The target is a Zn-ribbon domain-containing OB-fold protein from a Dehalococcoidia bacterium.

Target sequence: MTAEQKKEEQPEFIQFRYPREVPYEHALGYQSKFANALKQGRIIATKCPVCGRCTIPPRIVCPFHHVKQTEWVDQGQRGRLISAFKINFPMFNSRTGELQNWENPIIAVELEGGARMDGWCAETDPSKLKTGMLLEAVWRPEEERQGRADDILHWKPVEE

Starting minibinder: GLSEEEEEELIQRAIRLSLRFIEYERREREEAGLSSSRIRRATIQIRIKPNGVVEINIPPEFFQ

Predicted complex (target, then binder):
């Protein structure tokens, strides 16, 4: 297990291919439109005209085909589980000064409109999760929304 | 049924997620006036379960 041996001690010893200079653009209008939609309980994304891939955050230029993405597509309120990550080690919580377990899995979902986004899963028992299962967004009350992805509190499983 | 490429991608995402959490905790501890890191030398255990869930664990003996 090369990763575990290389990640021991000196946690900053990590080789990222971090794309600090990825050639893409953000327009202020795109981010504002996305943020306003989130406040209204809507998830929207822009679509690549070449491959049809929708992106969140909404991009002006497709990161793969480098063409303008001018079409906005509503992503719906439901998605299918792509991946789930359960964190089984406690983390320091600065608000309480105590160690806290992270009970909710971190997930990626593919939305009805085809875009993908990360979030928290409401189901804390990882044995109840399965790739492809249907999930539904659970939103903060409208008055608490700030136009951020965490306007969605978490994603809950939905019986089909 | 994951391909080797799909499994490797999940492992890399789990590694990045773990390191983000460790860095987040380091910053939180510094803001609270504590030592910069609770984790000095650790093995990060990554397990892909049959249902596809990726579990990430650090045995408690590696926390200081």
């Amino acid at each position: 297990m090369t990763a575990e041996q290389k990640k021991e001690e000196q946690p900053e010893f990590i080789q990222f291919r971090y794309p600090r200079e990825v050639p893409y653009e953000h327009a202020l209008g795109y981010q504002s439109k996305f943020a306003n939609a989130l406040k209204q309980g809507r998830i929207i994304a822009t679509k690549c005209p070449v491959c049809g891939r929708c992106t969140i955050p909404p991009r002006i230029v497709c990161p793969f085909h480098h063409v303008k993405q001018t079409e906005w597509v509503d992503q719906g309120q439901r998605g299918r589980l792509i991946s789930a990550f359960k964190i089984n080690f406690p983390m320091f919580n600065s608000r309480t000064g105590e160690l806290q377990n992270w009970e909710n899995p971190i997930i990626a979902v593919e939305l009805e409109g085809g875009a993908r986004m990360d979030g928290w899963c409401a189901e804390t028992d990882p044995s109840k999760l399965k790739t492809g299962m249907l999930l539904e967004a659970v939103w903060r009350p409208e008055e608490e929304r700030q136009g951020r992805a965490d306007d969605i509190l978490h994603w809950k499983p939905v019986e089909e | 049924g994951l391909s080797e490429e799909e499994e490797e991608e999940l492992i890399q995402r789990a590694i990045r997620l773990s390191l983000r959490f460790i860095e987040y905790e380091r910053r939180e501890r510094e803001e609270a006036g504590l030592s910069s890191s609770r984790i000095r030398r650790a093995t990060i255990q990554i397990r892909i379960k049959p249902n596809g869930v990726v579990e990430i664990n650090i045995p408690p003996e590696f926390f200081q």

All structures and binding effects here are computed estimates that experiments have yet to confirm.

Q: Is the binder's R20E/E25N/F63M variant worth synthesizing for tighter binding?

A: Likely yes; it is predicted to improve on the start and becomes the current lead. The pose shifts. On the helix, the shorter, uncharged N25 keeps glutamate's contacts with target M91 and F92, adding packing against F89 and a hydrogen bond to the P90 backbone. Loop residue M63 covers target F89 and P90 as phenylalanine did, and position 20 makes no steady contact either way. No substitution can be credited alone.

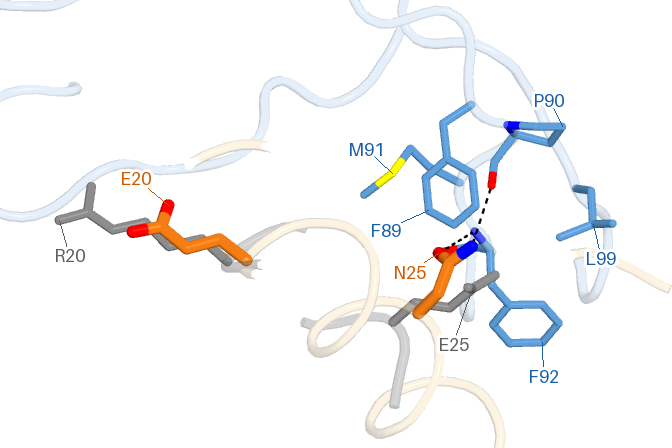
E25N and R20E with target F89, P90, M91, F92 and L99; old side chains are gray, new ones orange and target residues blue. Only one of the repeated predictions is pictured each time, with dashes for its possible hydrogen bonds; a bond that most other predictions lack is treated as absent in the text.

Q: Is I58Y deleterious to binding?

A: Yes, by prediction. Tyrosine at this strand position still meets target F89, but binder N25 loses its packing against target F92. The ring may fit less well than compact isoleucine.

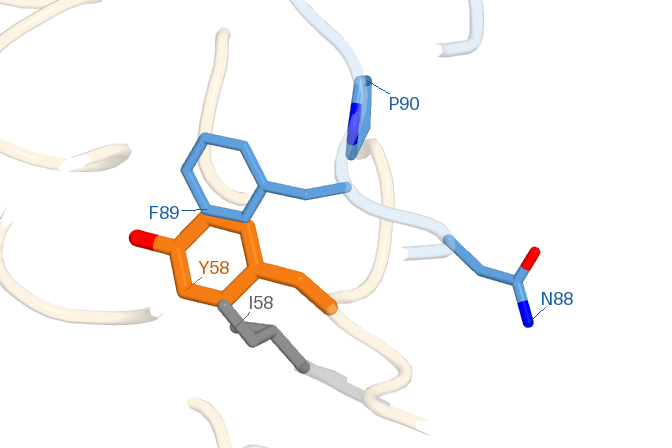
I58Y with target N88, F89 and P90.

Q: Is L10F/E28P/V54I harmful or helpful?

A: Very harmful, the prediction suggests, with no reliable pose. In the lead, L10 grazes target S83 and F85, E28 rests on F92, and V54 pairs its backbone with A84 and K86. Proline could disrupt the helix, but this round cannot separate that from added bulk at 10 and 54.

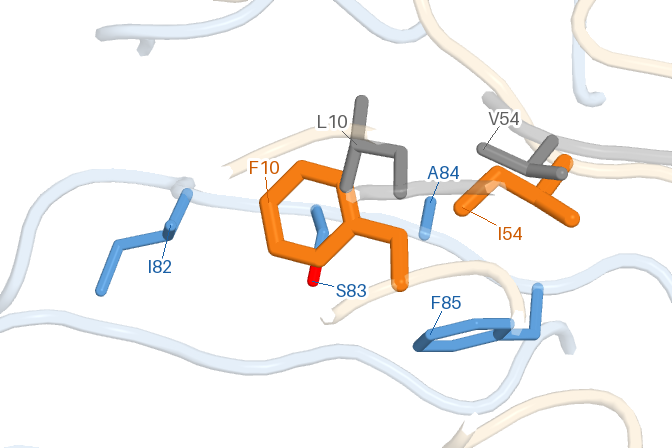
V54I and L10F with target I82, S83, A84 and F85.

Q: Does L17M make this a better binder?

A: No, a worse one as modelled. Methionine keeps the helix's contact with target F85 and also reaches I106, while binder I22 loses target F89. Longer reach does not ensure a better overall fit.

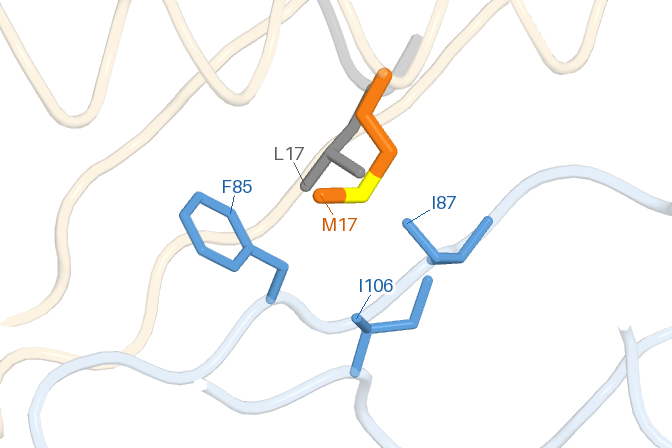
L17M with target F85, I87 and I106.

Q: Does E55I weaken or strengthen the association?

A: It is predicted to strengthen it and is carried forward. Glutamate only brushed target K86 and N88, whereas isoleucine packs against K86 and P126. A branched hydrophobic residue suits a strand and plausibly complements the carbons of lysine and proline. Binder N51 also gains backbone pairing with target T131, though N25 loses some contacts.

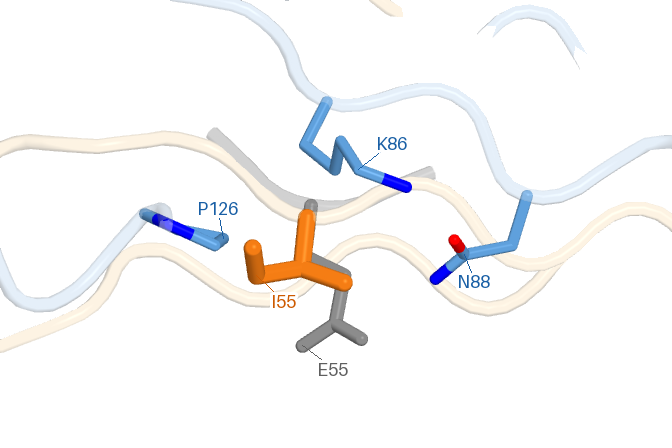
E55I with target K86, N88 and P126.

Q: What is the verdict on Y24F: tighter, looser or the same?

A: Tighter in the prediction, so it joins the lead. The helix's tyrosine lay against target M91; phenylalanine instead meets target F16, R17 and P19. Dropping the hydroxyl may favor nonpolar packing, although these new contacts do not last in later leads.

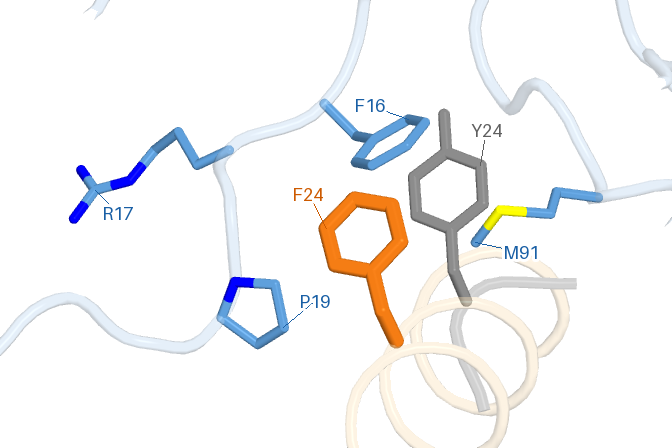
Y24F with target F16, R17, P19 and M91.

Q: Is E20Y/L34Y/N57H worth synthesizing?

A: No, it is expected to bind far worse, and the pose shifts. Position 20 loses a hydrogen bond to target Y18, and histidine at strand position 57 only grazes target N88, where asparagine made a hydrogen bond. Loop residue Y34 still meets target F92. The lost polar contacts may matter, but neither is tested alone.

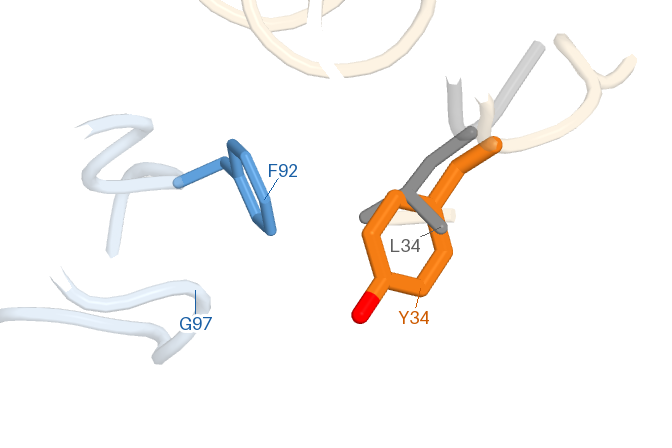
L34Y with target F92 and G97.

Q: Is I58Q deleterious?

A: Yes, the model finds it so. Glutamine still touches target F89, but the backbone hydrogen bond to N88 disappears. Binder I22 and N25 also lose target F89. A flexible polar side chain probably supports this hydrophobic junction poorly.

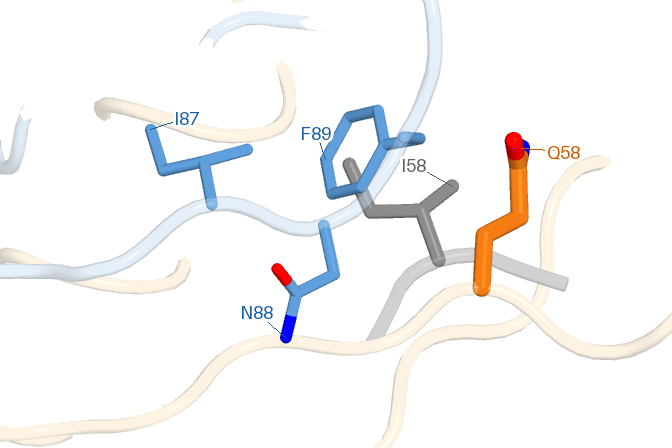
I58Q with target I87, N88 and F89.

Q: Is L17W/F21V/F62I harmful or helpful?

A: Neither, by prediction, and the lead stays. W17 extends from target F85 to I106 and D118. The smaller V21 retains target I87, F89 and M91, trading Y18 for W102, and loop residue I62 packs more fully against F89. Growth at 17 may offset shrinkage one helical turn away at 21.

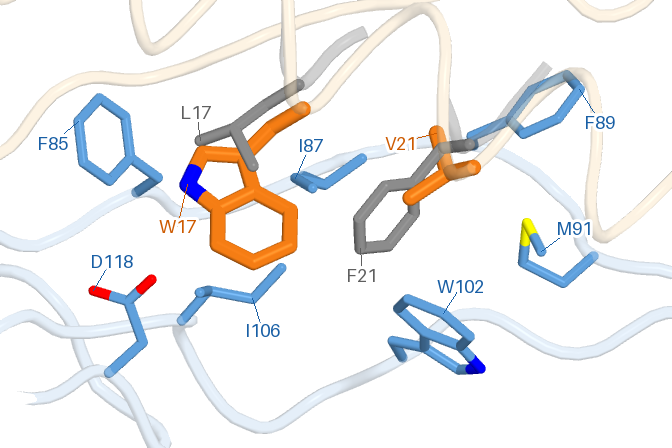
F21V and L17W with target F85, I87, F89, M91, W102, I106 and D118.

Q: Does I22Y make this a better binder?

A: No, its predicted binding is much worse. Both side chains reach from the helix to target F89. Binder N51 loses its pairing with target T131, while binder R13 gains a salt bridge to target D118. These changes do not clearly explain so large a drop.

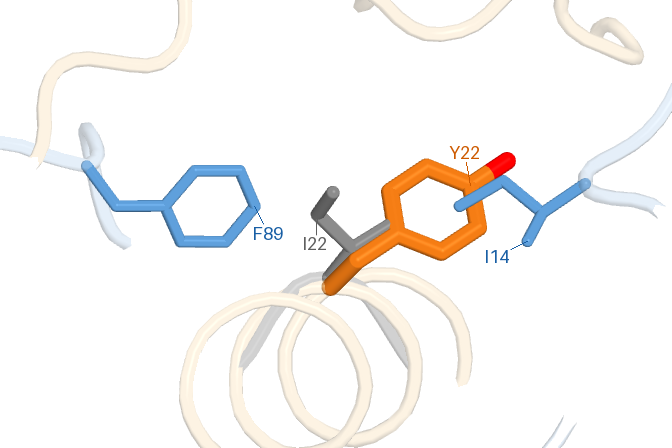
I22Y with target I14 and F89, the old binder laid onto the new pose.

Q: Does A14G/L19F/I56V weaken or strengthen the association?

A: The modelled association strengthens, making this the current lead. G14 and V56 both draw back from target F85, and binder L10 now packs against it. V56 keeps target I87 and its backbone bonds to K86 and N88; position 19 has no steady contact before or after. Smaller residues may let the helix settle around target F85, though the round isolates no cause.

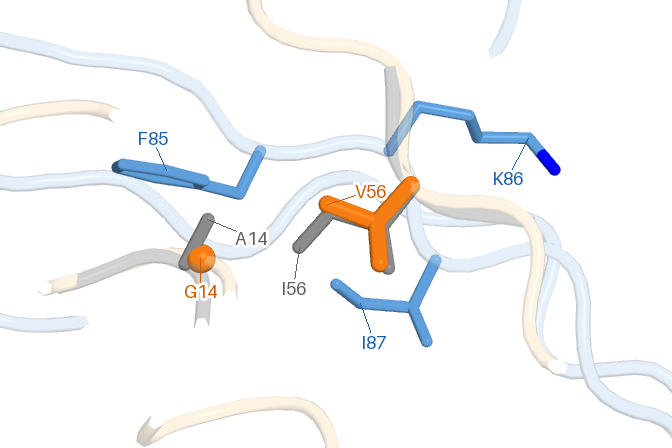
I56V and A14G with target F85, K86 and I87.

Q: What is the verdict on F21L: tighter, looser or the same?

A: Predicted to be much looser. Phenylalanine spans target I87, F89, M91, W102 and I106, while leucine misses W102 and I106. Binder E28 also loses target S94. This hydrophobic patch seems to need filling: valine was tolerated here, but alongside other substitutions, including a large tryptophan at 17.

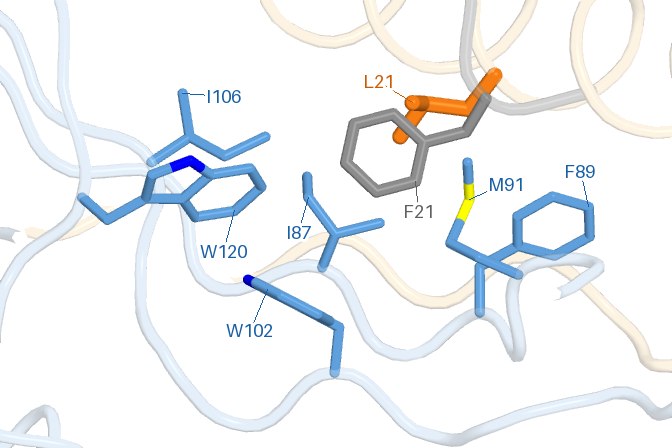
F21L with target I87, F89, M91, W102, I106 and W120.

Q: Is L10R/R29N/N57K worth synthesizing?

A: No, the prediction is far worse and gives no dependable pose. The substitutions replace L10's packing on target F85, R29's on F92, and N57's hydrogen bond to N88. A charge beside target F85 could be costly, but any of these changes might be responsible.

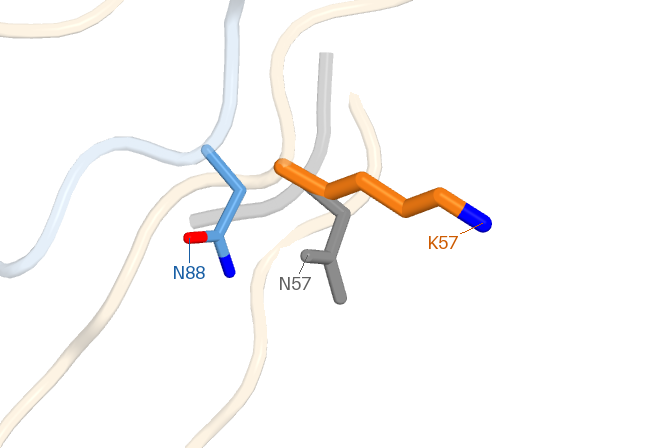
N57K with target N88, the variant laid onto the earlier design's pose.

Q: Is K49Q deleterious?

A: No, it is computed to be about neutral and is not adopted. Lysine on the binder's first strand has no steady target contact, and glutamine merely skims target P126, so this charge seems unimportant.

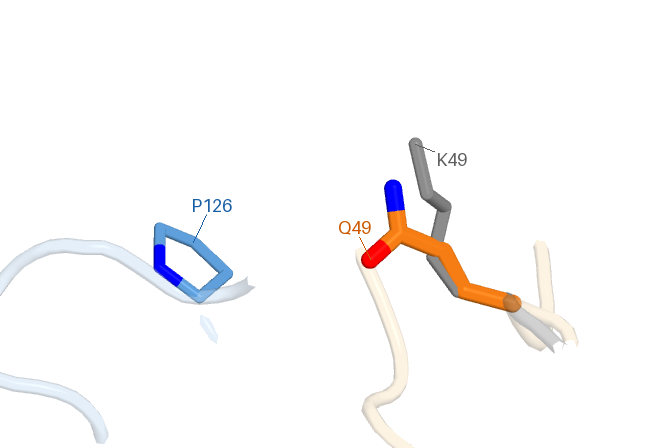
K49Q with target P126.

Q: Is L17F/I22F/I55Y harmful or helpful?

A: Harmful, according to the model, with a shifted pose. F17 keeps target F85 but trades I87 for I106, F22 leaves F89, and Y55 keeps K86 but loses P126. Binder F21 slides off target I87, M91 and I106 toward P90 and L99. Together, the added rings may displace the helix.

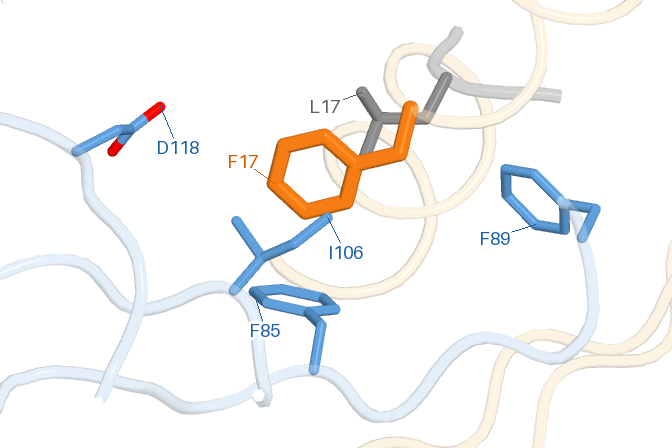
L17F with target F85, F89, I106 and D118, the old binder laid onto the new pose.

Q: Does E28Y/N51I/G52T make this a better binder?

A: No, a far worse one by prediction, without a trustworthy pose. In the lead, E28 hydrogen-bonds to target S94, loop residue N51 bonds to the backbone of target P126, L129 and T131, and G52 lies near A84. Isoleucine cannot make side-chain hydrogen bonds, and threonine may strain the turn, but their effects cannot be separated from that of E28Y.

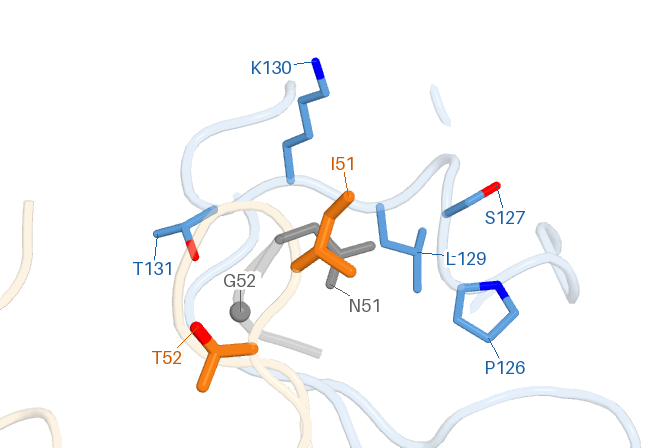
N51I and G52T with target P126, S127, L129, K130 and T131.

Q: Does V56D weaken or strengthen the association?

A: It is predicted to weaken it sharply, leaving no convincing pose. Valine packs against target I87 while its backbone pairs with K86 and N88. Aspartate forms strands poorly and would likely bury a charge where both valine and isoleucine fit.

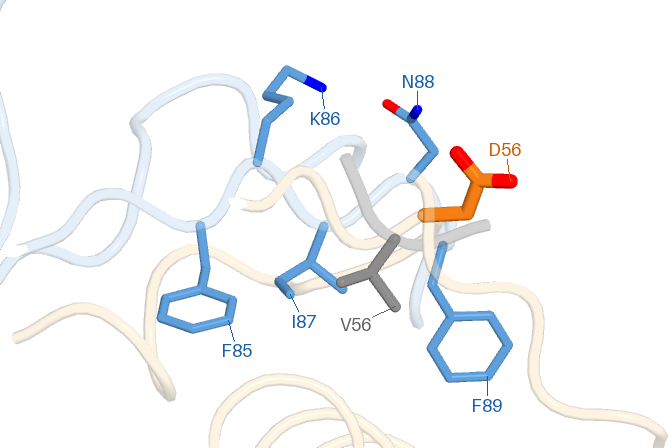
V56D with target F85, K86, I87, N88 and F89, the variant laid onto the earlier design's pose.

Q: What is the verdict on P60K: tighter, looser or the same?

A: About the same, as computed, so the lead is unchanged. Neither residue at this loop position touches the target steadily, which probably explains the tolerance.

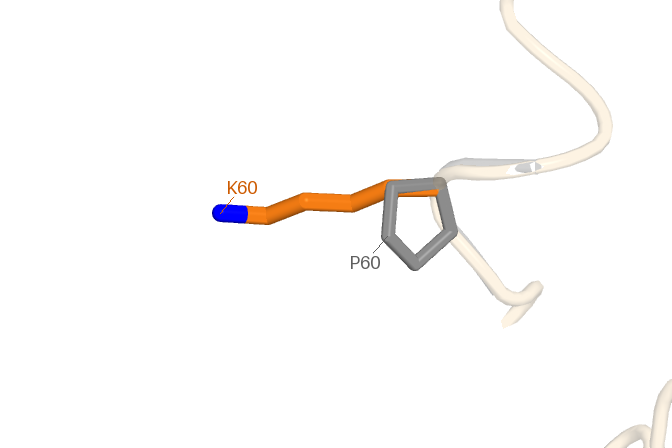
P60K, with no target residue close enough to be drawn.

Q: Is I58L worth synthesizing?

A: No, it is expected to bind worse. Leucine retains the backbone bond to target N88 and the packing on F89, but loses I87. With tyrosine and glutamine also worse, this position seems to favor isoleucine's branched shape as well as its hydrophobicity.

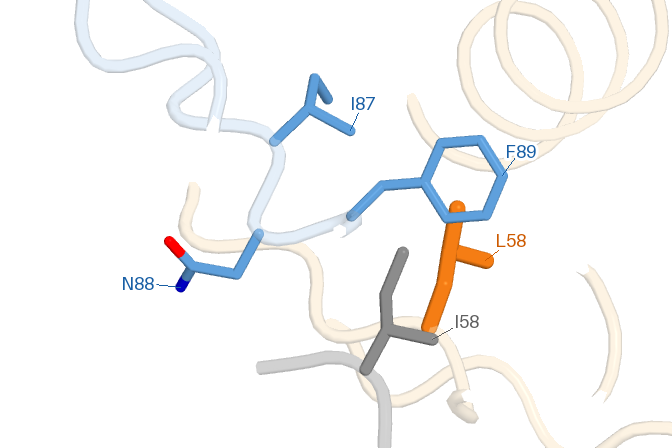
I58L with target I87, N88 and F89.

The best design carries A14G/L19F/R20E/Y24F/E25N/E55I/I56V/F63M. It has a confidently modelled interface and is predicted to bind far better than the start.

Final sequence: GLSEEEEEELIQRGIRLSFEFIEFNRREREEAGLSSSRIRRATIQIRIKPNGVVIVNIPPEFMQ

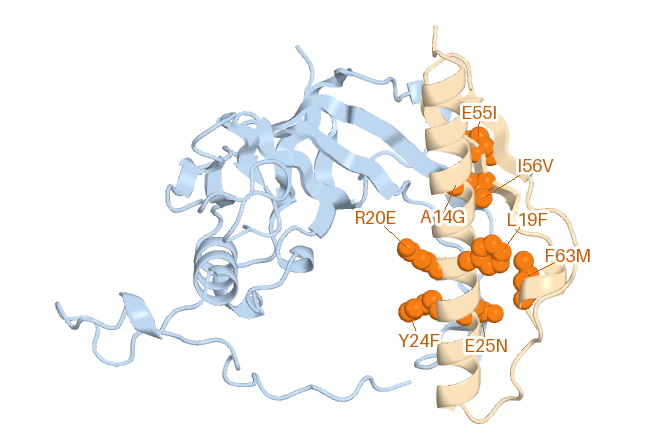
The whole final complex, with the target pale blue, the binder pale orange and side chains that differ from the start as orange spheres.

The predictions favor a binder that pairs a strand with target A84, K86 and N88 and lays a helix over the neighboring hydrophobic surface. Along that strand, they favor branched nonpolar side chains: V54 against target F85, I55 against K86 and P126, V56 against I87, and I58 against I87 and F89.

On the helix, they favor a large aromatic at 21 to span target I87, F89, M91, W102 and I106. Aliphatic L10 and L17 cover target F85, I22 meets F89, and F24 finishes against M91. Polar residues line the edges, with binder N25 bonding to the backbone of target F92, E28 to S94, N51 to the backbone around L129, and N57 to N88, though their individual value was never isolated.

The predictions argue against aspartate at binder position 56, shrinking 21 on its own, aromatics at 22, and trading away I58, even for leucine. Peripheral positions 49 and 60 appear tolerant, but the substitutions tried there bring no predicted gain.